# A nanobody against a secreted protein, mutation by mutation

The target, known as Secreted protein (possibly one domain of it): MAQPTQQPHIVVHSPALDGSRRVTAGDETLGIASHVDDVAEFLRLADLYVTDVAESDLIEWQGGGPDDWPGLSEHHESHGAHEA

The starting nanobody, numbered sequentially rather than by an antibody scheme: QLQLVESGGGLVQAGGSLRLSCTASGFVAIMGWFRQGPGKEREFVASILWKIGVTYYADSVKGRFTISRDNAKNTLYLQMNSLKSEDTAVYYCAARPPGSYDGSSSYDYWGKGTRVTVSS

Every structure and binding effect described here was computed, and none was measured.

## Around target D47 and L48

The first mutant, L49→I, scored above the starting design and became the parent. Leucine and isoleucine both rested against target L48, a natural pairing of hydrophobic side chains. Moving the branch closer to the backbone may have improved the fit, although the contacts showed no difference.

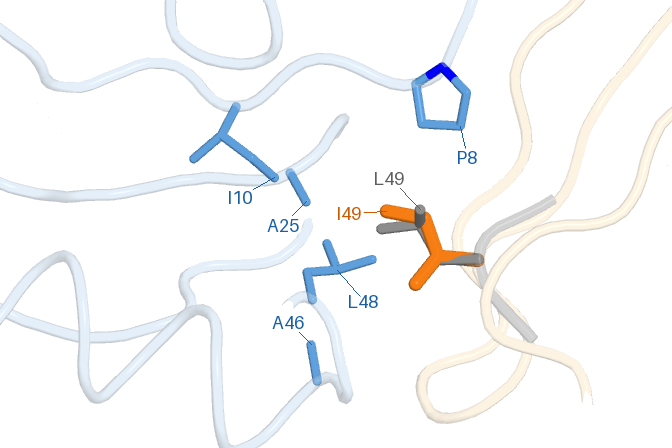
L49→I, with the old side chain in gray, the new one in orange, and target residues including P8, A46 and L48 in blue. Here and below, any dashes link polar atoms that lie close in one sampled model; the discussion ignores those that don't recur across predictions.

Next came A29→F, which was far inferior by the score. The alanine had sat against target D47, and with phenylalanine the nanobody could not be placed reliably. Perhaps the ring needed more room than this spot offered.

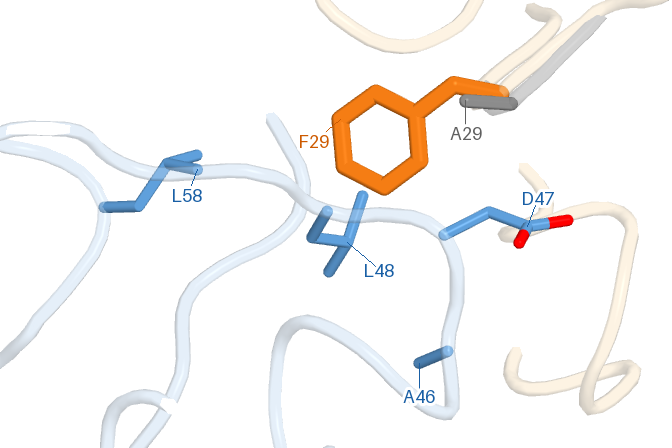
A29→F laid onto the parent's pose, near target A46, D47 and L48.

## Around target P8, H9 and G26

With Y56→I, the score stayed about level, and the parent was kept. The tyrosine had touched target P8 and hydrogen-bonded to the backbone of target H9 and G26. Isoleucine lost those bonds and leaned on H9 in a shifted pose, where binder I30 and S47 also traded P8 for H9. The new contacts may have offset the losses.

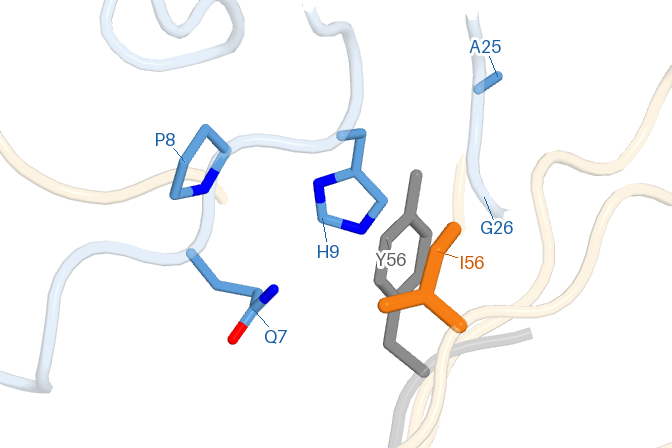
Y56→I beside target P8, H9 and G26.

V54→E scored far below the parent. Valine had lain against target A25 and E28, whereas the mutant gave no dependable pose. A likely reason was that glutamate brought a negative charge next to the already acidic E28.

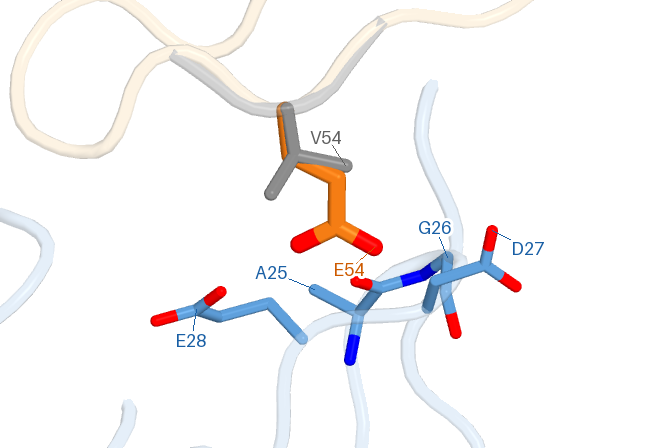
V54→E laid onto the parent's pose, near target A25, D27 and E28.

The mutant S47→K was also far inferior by the score. The small serine had fitted against target P8, and lysine left the complex without a convincing arrangement. A long, charged side chain was probably hard to accommodate there.

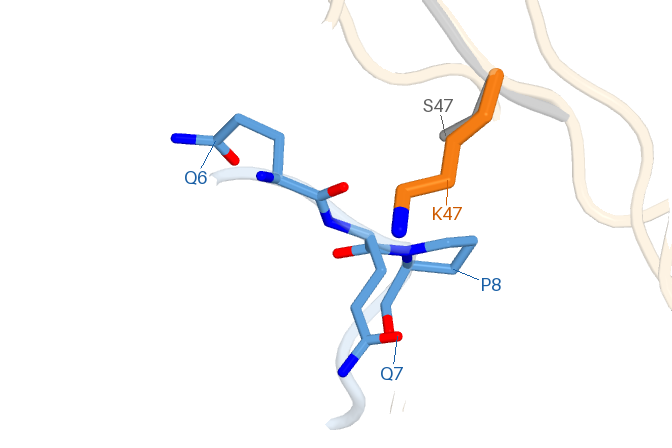
S47→K laid onto the parent's pose, near target Q6, Q7 and P8.

## The edge near target Y49

G99→D was superior by the score and joined I49 in the new parent. Both glycine and aspartate only grazed target Y49, so local contacts did not explain the gain. The pose moved, however: binder I30 and I49 now met target H9, and binder S47 hydrogen-bonded to it. Meanwhile I30 and S47 left target P8, and binder F44 left target Q6. The mutation may have acted indirectly, by restricting a flexible loop.

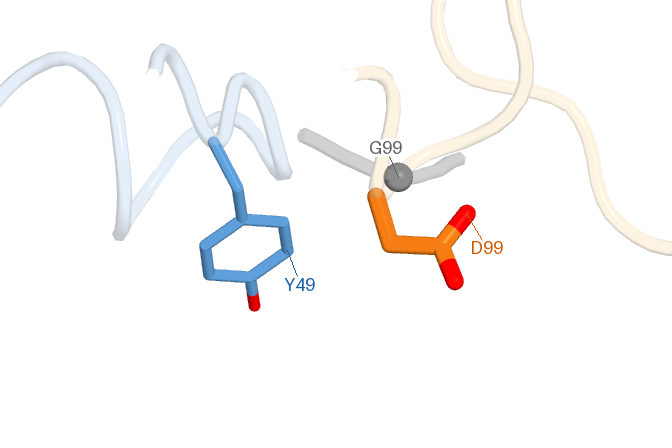
G99→D beside target Y49.

## The surface spanning target H9 and A46

A mutant combining I52→L, Y56→R and S104→G scored far below the parent. Binder I52 had contacted target A46, binder Y56 had held target H9 and G26, and binder S104 had only brushed target D57. No trustworthy pose emerged, and the loss could not be assigned to any one mutation.

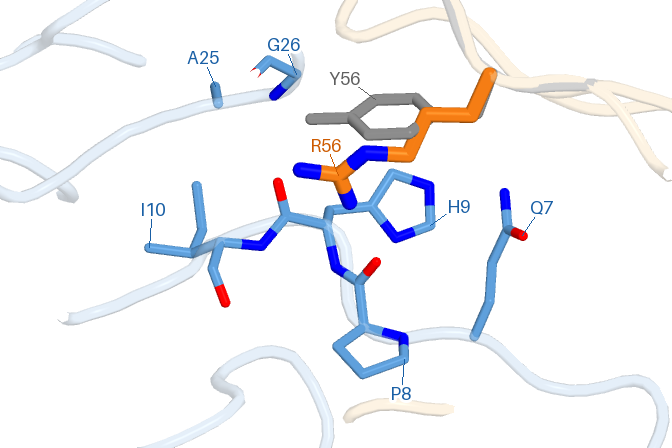
Y56→R laid onto the parent's pose, near target P8, H9 and G26.

Shortening a side chain with I49→V gave a far inferior score. Isoleucine had reached target H9, while valine met target P8 and L48 instead, and binder R96 lost its contact with target L58. Taken with the earlier leucine, this suggested that both size and branching mattered at position 49.

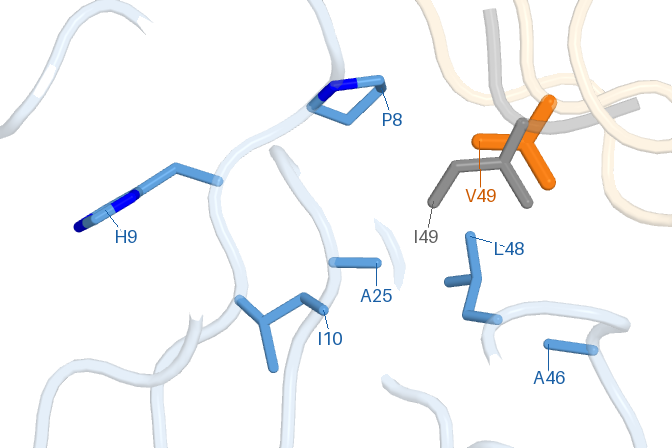
I49→V among target P8, H9, A46 and L48.

For A29→V, the score fell far below the parent's. Alanine had only skimmed target D47 and L48 in this parent, yet with valine no reliable placement was found. Like phenylalanine before it, valine may simply have been too bulky.

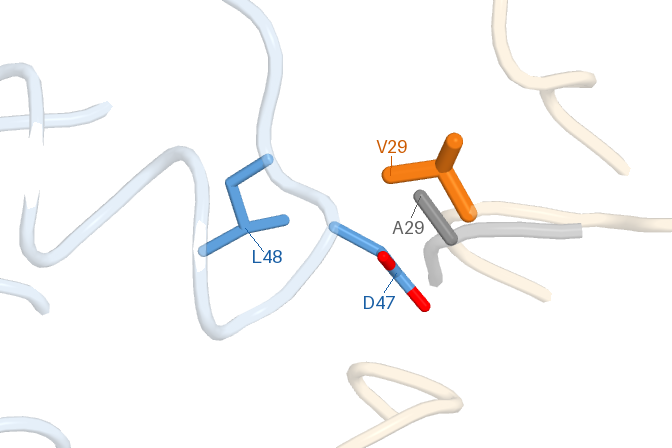
A29→V beside target D47 and L48.

Y56→E proved inferior by the score. Tyrosine's packing and hydrogen bonds with target H9 and G26 gave way to glutamate contacts with target Q7 and P8. As the pose shifted, binder I30, S47 and I49 all let go of H9, so the cost probably extended beyond the mutated residue.

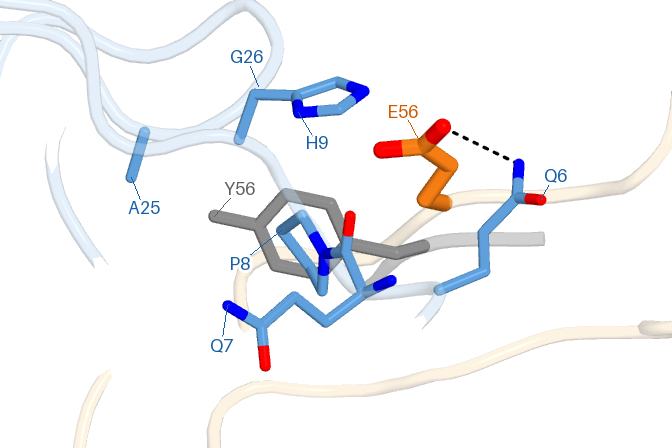
Y56→E near target Q7, P8, H9 and G26.

At the same position, Y56→T scored far below the parent. Threonine made a hydrogen bond to target H9, but lost the packing against it and all contact with target G26. Since isoleucine had been tolerated in an earlier parent, nonpolar bulk may have counted for more here than hydrogen bonding alone.

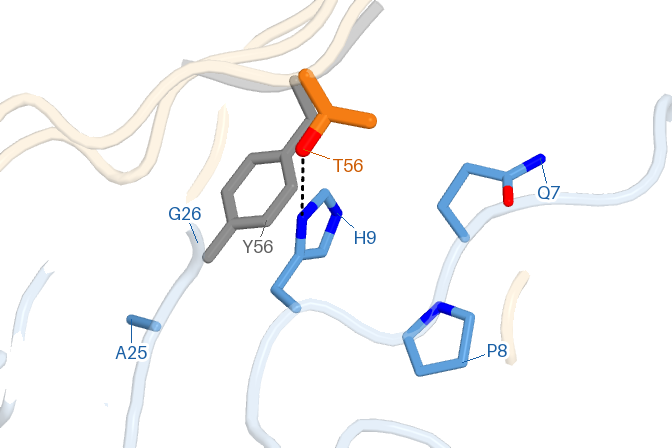
Y56→T near target H9, A25 and G26.

By the score, I52→T was far inferior too. Isoleucine had nestled against A46 in a target helix, which threonine scarcely reached. The pose moved, and binder I49 came away from target H9. A smaller, more polar side chain was presumably a poor partner for alanine's methyl group.

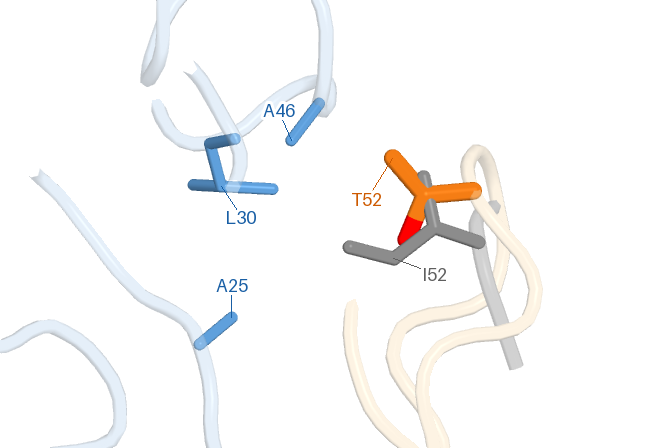
I52→T near target A25, L30 and A46.

## Toward the target loops from D47 to L58

Together, I30→L, I52→L and S106→I scored above the parent, and all three were carried forward. Binder L30 kept the contact with target H9 but dropped target L48, while binder L52 stayed against target A46. Where serine had just brushed target Q6 and D57, binder I106 settled against target D57 and L58.

Elsewhere, binder A29 gained packing with target D47, and binder S47 with target H9. Binder R96 exchanged its contact with target L58 for a hydrogen bond to the backbone of target Y49, and binder K51 lost its packing and salt bridge with target D47. The hydrophobic contact at I106 was a plausible contributor, but no mutant isolated it. Notice that I52→L had also appeared in the low-scoring triple, so its own effect remained unknown.

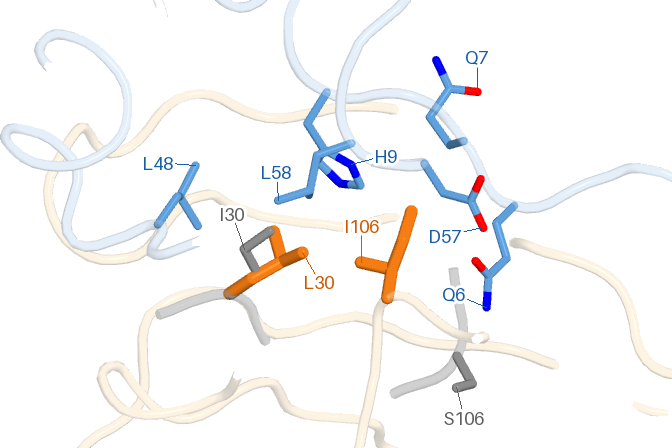
S106→I and I30→L, with target H9, L48, D57 and L58.

From this parent, D102→H gave a far inferior score. Aspartate had lain against target V50 and S56 and hydrogen-bonded to the serine. In the altered pose, histidine made only glancing contact with target Q6 and P8, and binder F44 lost target Q7. The ring may not have fitted where aspartate had been.

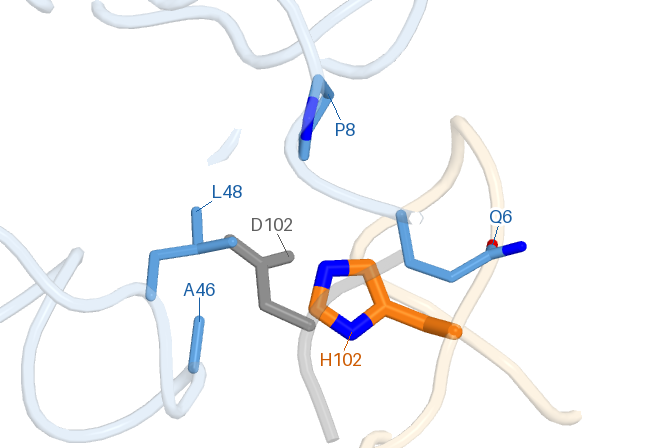
D102→H, with the parent laid onto the new pose, near target Q6, P8, A46 and L48.

D102→S scored about the same as the parent, which stayed in place. Serine gave up the hydrogen bond to target S56 and only lightly touched target Y49 and V50. That bond therefore seemed dispensable, making bulk a likelier explanation for histidine's result than the loss of aspartate.

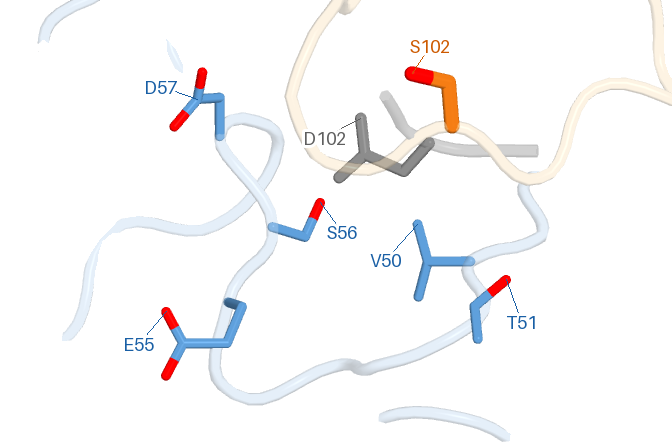
D102→S near target V50, S56 and D57.

P98→H left the score essentially unchanged and was not adopted. Proline and histidine each made only faint contact with target D47 and Y49. Binder K51 regained its salt bridge with target D47, without any evident net benefit.

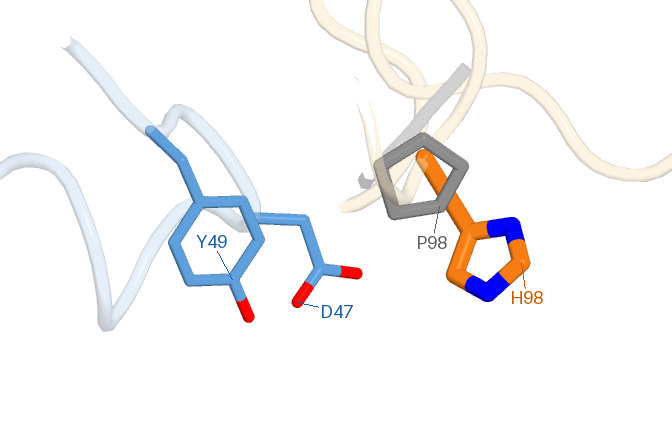
P98→H beside target D47 and Y49.

## The interface as a whole

The best design carried I30→L, L49→I, I52→L, G99→D and S106→I. It scored far above the start, and its interface was predicted with moderate confidence.

Its sequence was: QLQLVESGGGLVQAGGSLRLSCTASGFVALMGWFRQGPGKEREFVASIIWKLGVTYYADSVKGRFTISRDNAKNTLYLQMNSLKSEDTAVYYCAARPPDSYDGSSIYDYWGKGTRVTVSS

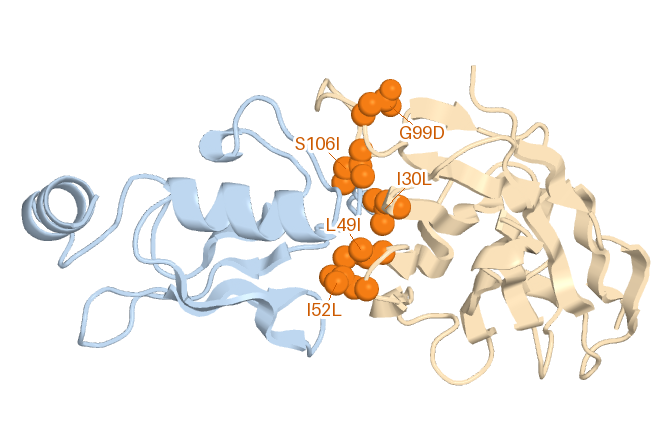
The final complex, with the target in pale blue, the nanobody in pale orange, and side chains that differ from the start as orange spheres.

So what did this target want? The predictions favored a binder gathered around target H9, with leucine at 30, a small serine at 47, isoleucine at 49, and a tyrosine at 56 that also reached the backbone of target G26. Nearby, they favored alanine at 29 and aliphatic side chains at 52 and 54. Binder F44 met target Q7, while binder K51 and R96 hydrogen-bonded to the target backbone at L45 and Y49, respectively. Aspartate was preferred to glycine at 99, either aspartate or serine served at 102, and the best combination placed a hydrophobic I106 against target D57 and L58.

The predictions disfavored extra bulk at binder position 29, lysine at 47, histidine at 102, glutamate at 54 or 56, and trimming the packing side chains to valine at 49 or threonine at 52 or 56.